Student: The surface to be covered on holo-[acyl-carrier-protein] synthase is mostly beta strands, bordered by loops and a little helix. The binder is a helical miniprotein of 86 residues.

Target: MIEGIGIDVVNIIRIGKLSEAVKQRLFHPLELSDAASLAPGVQSEFLAGRFAAKEALGKALGTGLKGISLQEIWVERQADGSPLLCFCGRAQALVGSRKAMLSISHDQPVAVAVVLLQGGNDGSL

Starting binder: SYLRYFRAINRILNSPVSIGEKAVKKLAVTLAAMGENTSDPEAFRAFQSGAESLLRGIRIIEEAGKMSPEDRRLAEELRRIYRALN

A model of the two together, with the target as the first chain:
Amino acid sequence: MIEGIGIDVVNIIRIGKLSEAVKQRLFHPLELSDAASLAPGVQSEFLAGRFAAKEALGKALGTGLKGISLQEIWVERQADGSPLLCFCGRAQALVGSRKAMLSISHDQPVAVAVVLLQGGNDGSL
Amino acid sequence: SYLRYFRAINRILNSPVSIGEKAVKKLAVTLAAMGENTSDPEAFRAFQSGAESLLRGIRIIEEAGKMSPEDRRLAEELRRIYRALN
């Protein structure tokens, strides 16, 4: 059962203007490493999608992300190319046993993310 | 009433919003799906939050100078409908 849904939109141009210090606070090291492997014109678009995913997660939770380091949330690319939301620390505690499904889209100047939270599949027996 | 949101979203889906096509259409399709079967107040609040994101995305495209006059009129109508529901 769907227990939450969140949608967020990010201005790619604004992401491109962020300092490296700010990026280190907003993104997990793996996300920054992935971005660095891309052509410069694509890096901002990539990071904007990751940021939108985190904001969309906060909306899906209904609480926002106050009190959570954004480095505790990151997006990995699965073998089939699809994005996967990953968590640690307090972010993991908030999500709990729920499954987070993620979709990301970009068309300059916007990146969009949608997050669905599904009730835990290993529910109590 | 959220029925007016549905009509506005469907007009976006059938509109030639040319800029940010995939992103804006993904928002519109997702918002239509969110509102289609909800009577739950929490689902409706999620729908309202999503509609705010759609309006922000449209504003970003508008500020970038990438909207047709028809897109601008639709955006103004969506803003008016959103205000009326809140």

How certain is what we can say about them?

Tutor: Every structure and outcome here is computed with a structural model, so it is plausible but unconfirmed by measurement.

Student: What comes of changing the binder's Glu21 to Lys, Ile60 to Met and Lys66 to Asn?

Tutor: The variant underperforms in silico, so the start remains the current lead. Neither can be placed reliably on the target, so contacts offer no explanation.

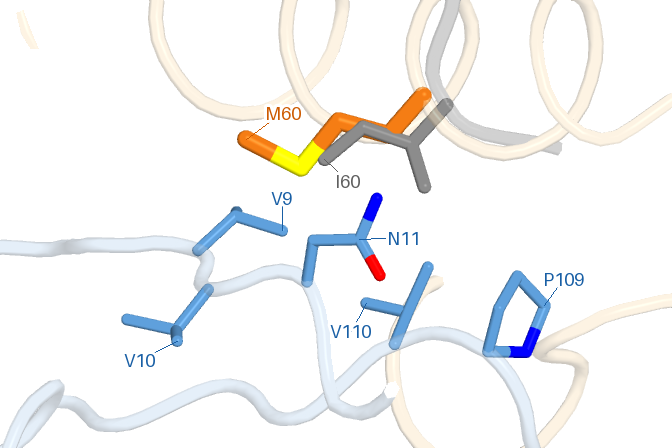
Ile60 to Met near target Asn11, Pro109 and Val110, with the old side chain gray, the new one orange and target residues blue. These views use one predicted model apiece and draw its polar contacts as dashes; only those that persist from model to model count as bonds in the text.

Student: And Asn10 to His, Arg56 to Lys, Ile61 to Leu and Leu74 to Met?

Tutor: Computed binding goes up sharply, and this becomes the current lead. A defined pose appears. In helix 3, Lys56 forms a salt bridge with target Asp8 and a hydrogen bond to the backbone of target Val9, despite the like charge of target Lys59 nearby. Leu61 rests against target Pro109 and Val110, a nonpolar patch suited to leucine. His10 grazes target Met101 and Ser103, while Met74 makes no lasting contact. Helix 3 may supply the gain, but no change is isolated.

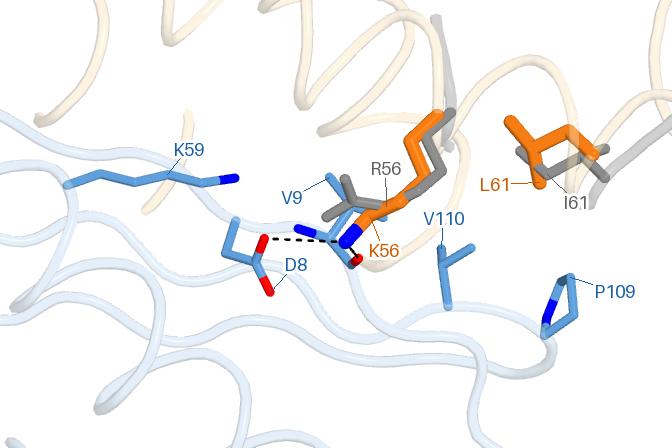
Arg56 to Lys and Ile61 to Leu, with target Asp8, Val9, Lys59, Pro109 and Val110.

Student: What about Leu13 to Val, Leu31 to His, Ala46 to Tyr and Leu54 to Arg?

Tutor: The predicted effect is strongly negative, and the pose becomes uncertain. In the current lead, Leu13 lies on target Ser103, Val112 and Val114, and Leu54 brushes target Ile7 and Val9. Valine may fall short, and arginine would bring charge to nonpolar ground, though the other changes could contribute.

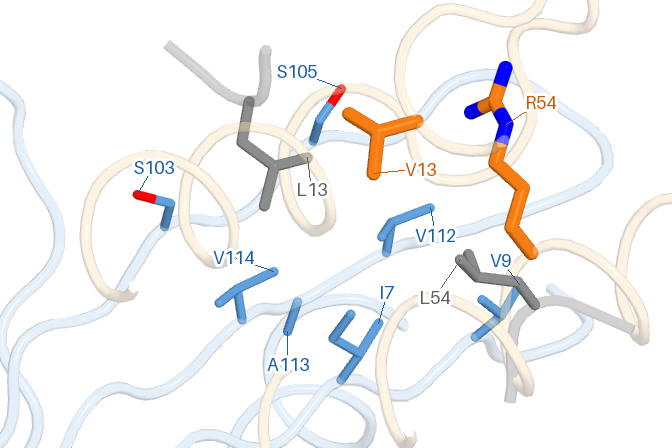
Leu13 to Val and Leu54 to Arg, overlaid on the earlier pose near target Ile7, Val9, Ser103, Val112 and Val114.

Student: How do Phe6 to Leu, Leu13 to His and Lys56 to Met fare?

Tutor: This variant is far inferior by the score, with no dependable placement. Phe6 normally nestles against target Ile5, Leu116 and Leu125. Its ring goes, Leu13 turns polar, and methionine cannot keep the salt bridge to target Asp8. Any of these might matter.

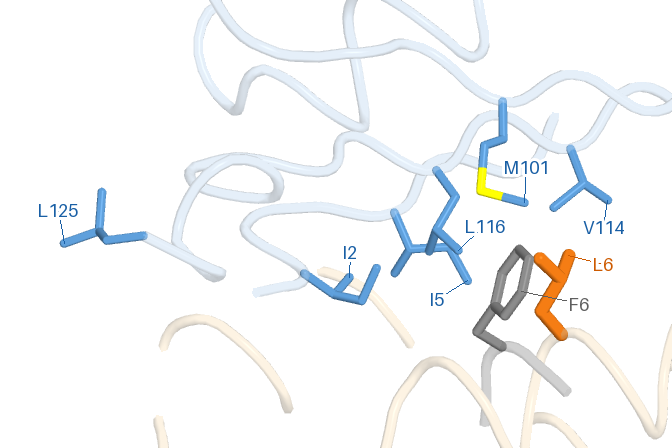
Phe6 to Leu among target Ile5, Val114, Leu116 and Leu125.

Student: And Phe6 to Leu alone?

Tutor: That is predicted to be very harmful, enough by itself to unsettle the pose. Leucine is hydrophobic too, so the patch around target Ile5 and Leu116 probably favors the ring's broad, flat shape.

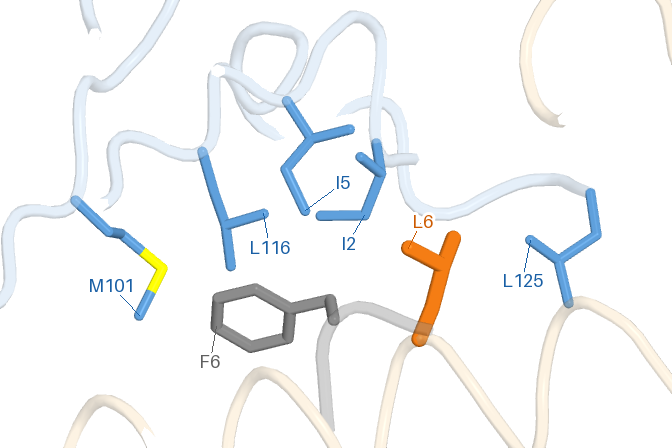
Phe6 to Leu beside target Ile5, Met101, Leu116 and Leu125.

Student: What of Phe6 to Val, Ile19 to Tyr and Gly50 to Val?

Tutor: Computed binding goes down. Val6 meets target Ile2 instead of the ring's partners, Tyr19 only skims target Asp107 where isoleucine sits snugly, and Val50 makes fuller contact with target Ile7. A pose survives although valine is smaller than leucine, so size at binder position 6 is not the whole story; Val50 may compensate.

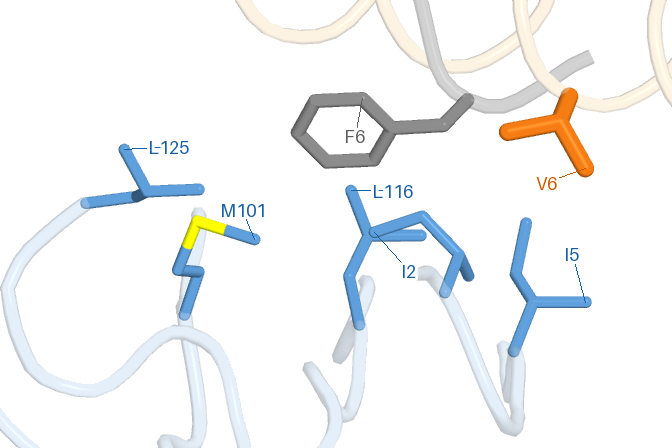
Phe6 to Val with target Ile2, Ile5, Leu116 and Leu125.

Student: Suppose we change Tyr2 to Leu and Thr38 to Gln.

Tutor: The pair outperforms in silico and joins the current lead. Leu2 touches target Ile2 and Ile5 just as tyrosine does, and binder position 38, in a loop, has no stable partner either way. Leucine may fit those aliphatic neighbors better, but the contacts do not settle it.

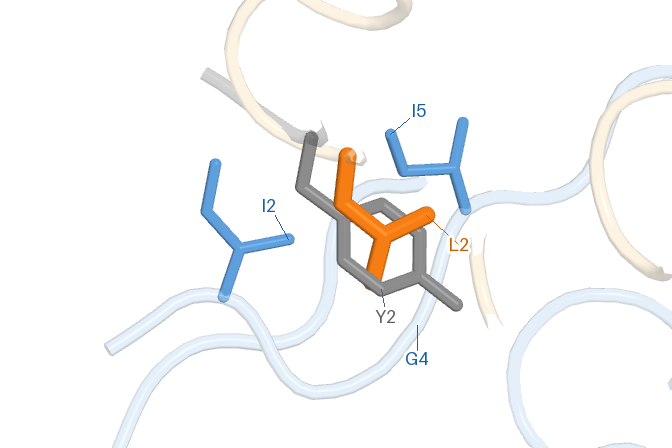
Tyr2 to Leu beside target Ile2, Gly4 and Ile5.

Student: What does Ala33 to Glu do?

Tutor: It is predicted to be harmless, with no real gain, and is not kept. Neither side chain engages the target from this part of helix 2, which may be why the charge is tolerated.

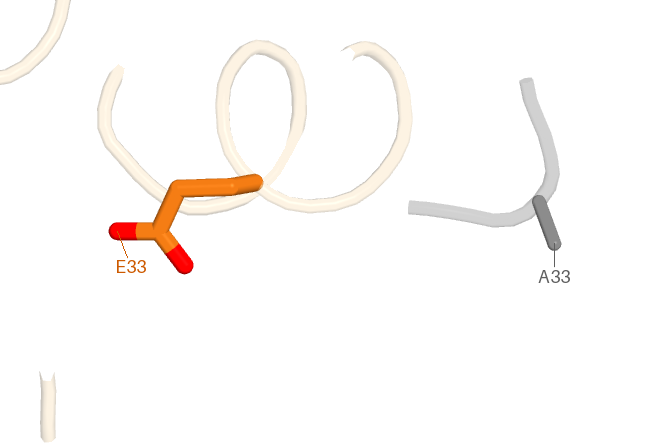
Ala33 to Glu, with the old binder overlaid on the new pose and no target residue close enough to draw.

Student: And Ile9 to Pro?

Tutor: Computed binding goes down steeply, and no clear pose remains. The binder's Ile9 presses on target Ile7 and Val114. Proline lacks both its reach and the backbone hydrogen-bond donor a helix uses, so it probably disrupts packing and helix 1 together.

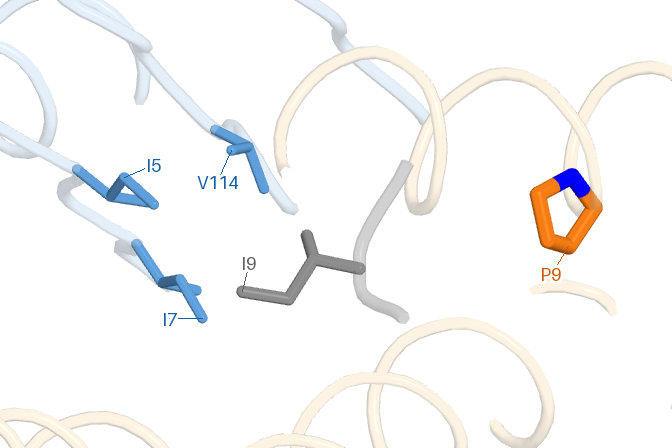
Ile9 to Pro, overlaid on the earlier pose near target Ile5, Ile7 and Val114.

Student: How about Leu2 to Tyr with Ala23 to Gln?

Tutor: That underperforms badly in silico, leaving the placement unresolved. Tyr2 sits on target Ile2 and Ile5 in an earlier lead, so suspicion falls more on Gln23. Alanine there just reaches target Ser105, and a longer polar group may be hard to accommodate.

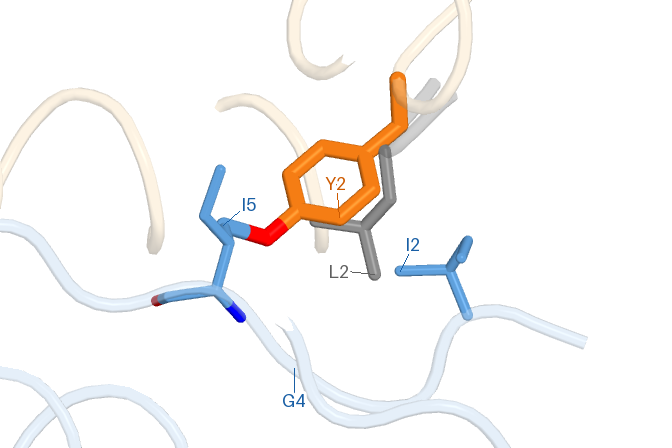
Leu2 to Tyr beside target Ile2, Gly4 and Ile5.

Student: What follows from Phe6 to Met, Glu21 to Gln, Leu54 to Phe and Ile60 to Val?

Tutor: A large negative effect is predicted, without a trustworthy pose. The Phe6 ring is lost again, and Ile60, which covers target Asn11, Pro109 and Val110, is shortened. Glu21 and Leu54 make only glancing contacts, but cannot be cleared of blame.

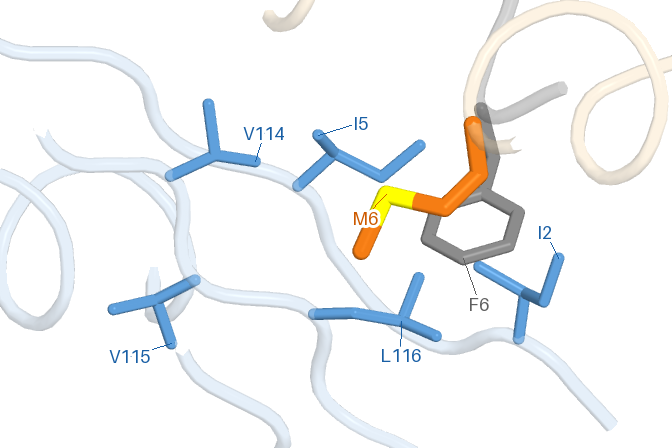
Phe6 to Met, overlaid on the earlier pose near target Ile2, Ile5 and Leu116.

Student: And Asn14 to Ser, Ala23 to Leu and Gly35 to Ala?

Tutor: This variant is far superior by the score and becomes the current lead. Leu23 trades a light touch on target Ser105 for light contact with target Val110 and Val112. Ser14 gives up a faint contact with target Ser103, and Ala35 has no regular partner. The pose also shifts: binder Leu3 gains target Met101 and Leu116, Leu2 exchanges target Ile2 for Gly4, and Phe6 leaves target Ile2 and Ile5. Better nonpolar seating may explain the gain, which belongs to the changes jointly.

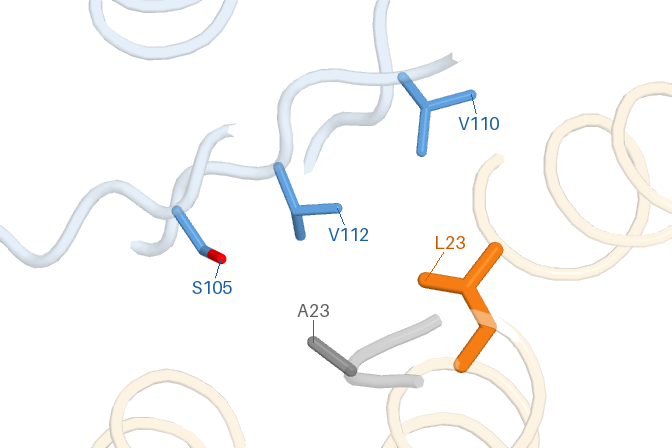
Ala23 to Leu with target Ser105, Val110 and Val112.

Student: What about Lys22 to Arg, Leu23 to His, Glu42 to Asp and Leu54 to Ala?

Tutor: Together they are predicted to be very harmful. Arg22 loses lysine's salt bridge to target Asp107 despite keeping the charge, Asp42 lets go of target Met1, and Ala54 no longer reaches target Ile7 and Val9. His23 gains a hydrogen bond to target Ser105 and packing rearranges elsewhere, apparently without repaying those losses.

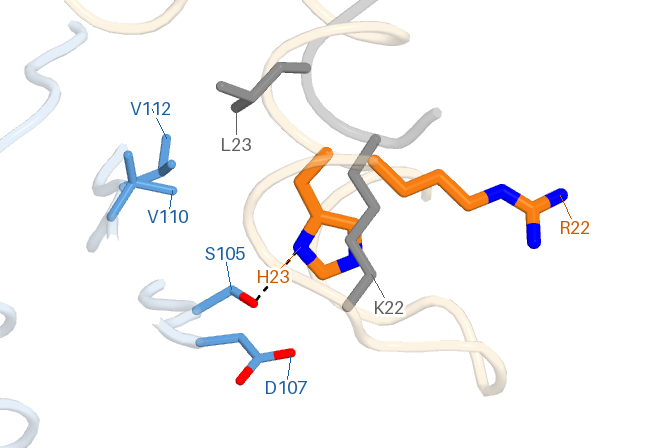
Leu23 to His and Lys22 to Arg near target Ser105, Asp107, Val110 and Val112.

Student: How do Leu13 to Glu, Phe47 to Gln, Gly57 to Tyr and Leu61 to Glu compare?

Tutor: Computed binding goes far down, and the binder has no settled position. In the current lead, Leu13 contacts target Ser103, Ser105 and Val112, Phe47 covers target Ile5, and Leu61 covers target Pro109 and Val110. Burying charged or polar groups there is probably costly, and Tyr57 may crowd target Val9.

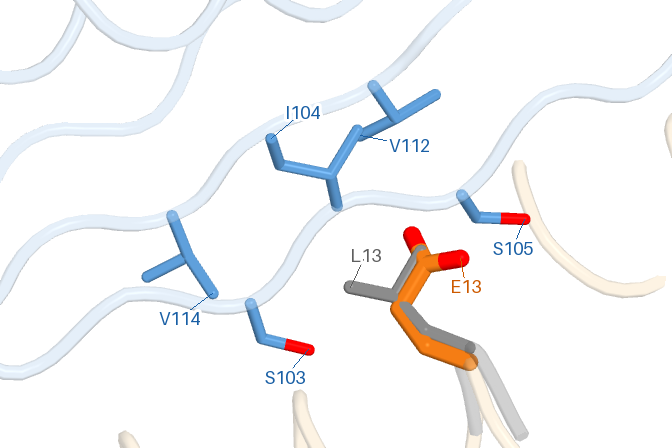
Leu13 to Glu, overlaid on the earlier pose near target Ser103, Ser105 and Val112.

Student: And Phe6 to Thr, Ser53 to Glu and Lys66 to Gln?

Tutor: The variant is markedly inferior by the score, and its pose is unreliable. Phe6 by now spans target Met101, Leu102, Ser103, Val114 and Leu116, which threonine could hardly cover. Ser53 hydrogen-bonds to target Asp8 and Lys59, and glutamate might repel that aspartate. Lys66 only grazes target Gln108, making it a weaker suspect.

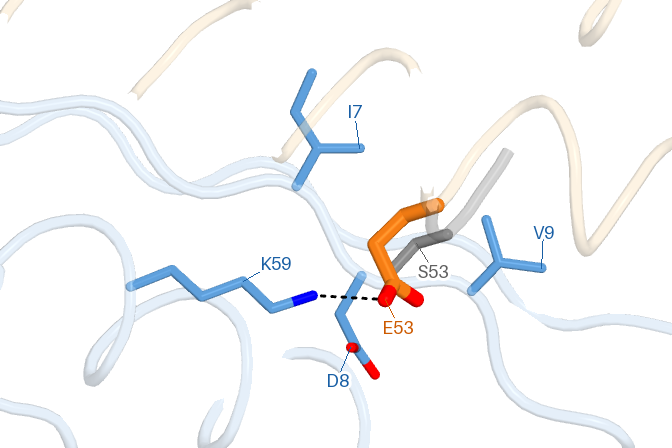
Ser53 to Glu with target Ile7, Asp8, Val9 and Lys59.

Student: What does Ser39 to Gly do?

Tutor: It is predicted to be helpful and enters the current lead. Neither residue holds a target contact, so the interface does not explain it. Glycine may let this binder loop turn more easily.

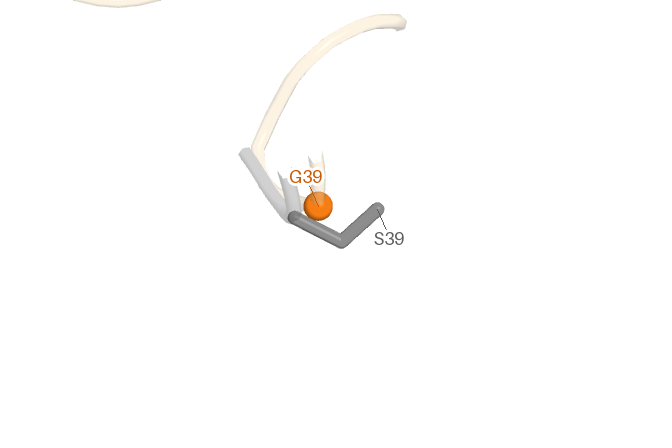
Ser39 to Gly, with no target residue close enough to draw.

Student: And Ala43 to Leu?

Tutor: Computed binding is essentially unchanged, so alanine stays. Leucine adds a marginal touch on target Ile5, seemingly too little to matter.

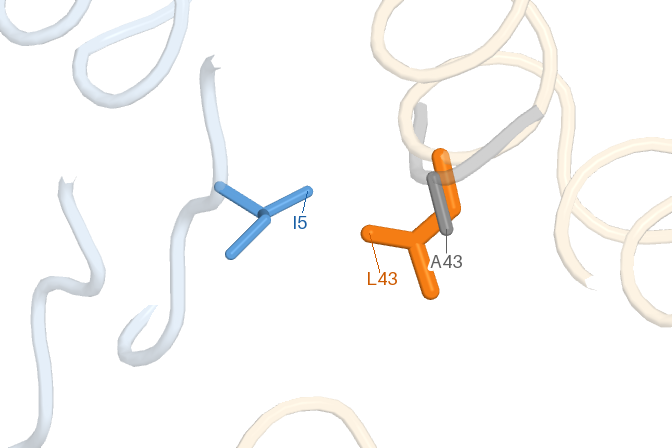
Ala43 to Leu near target Ile5.

Student: Which design comes out best overall?

Tutor: The one that adds Gly39, also carrying Leu2, His10, Ser14, Leu23, Ala35, Gln38, Lys56, Leu61 and Met74. It far outperforms the start in silico and has a confidently predicted interface.

Its sequence: SLLRYFRAIHRILSSPVSIGEKLVKKLAVTLAAMAENQGDPEAFRAFQSGAESLLKGIRILEEAGKMSPEDRRMAEELRRIYRALN

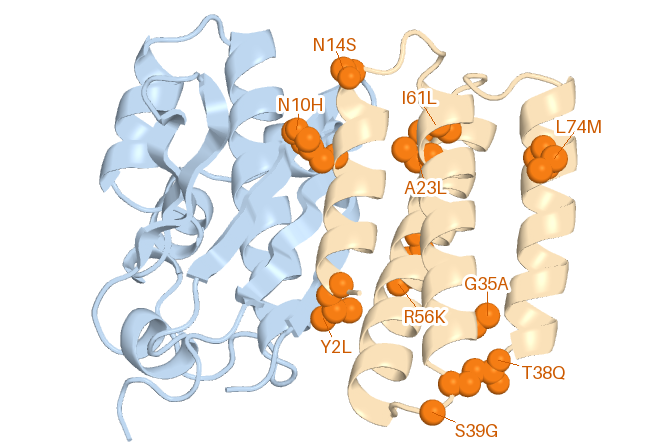
The whole final complex, with the target pale blue, the binder pale orange and side chains that differ from the start as orange spheres.

Student: So what does this target want from a binder?

Tutor: The predictions favor nonpolar cover for its strands. Helix 1 supplies an aromatic Phe6 over target Met101, Val114 and Leu116, supported by aliphatic Leu2, Leu3, Ile9 and Leu13. Helix 2 sets Ile19 and Leu23 on target Val110. Helix 3 puts Phe47 on target Ile5, Leu54 on target Ile7 and Val9, and Ile60 and Leu61 on target Pro109 and Val110.

Polar partners complete the modelled interface: Lys22 for target Asp107, His10 for target Ser103, Lys26 for target Ser105, and a small Ser53 for target Asp8 and Lys59. The early salt bridge from binder Lys56 is not among the final contacts.

The predictions argue most directly against swapping the binder's Phe6 for leucine or its Ile9 for proline, and for glycine at loop position 39. Less certainly, since those changes come in groups, they favor keeping Lys22 and Ser53 and avoiding polar or charged side chains at binder positions 13, 23, 47, 54 and 61.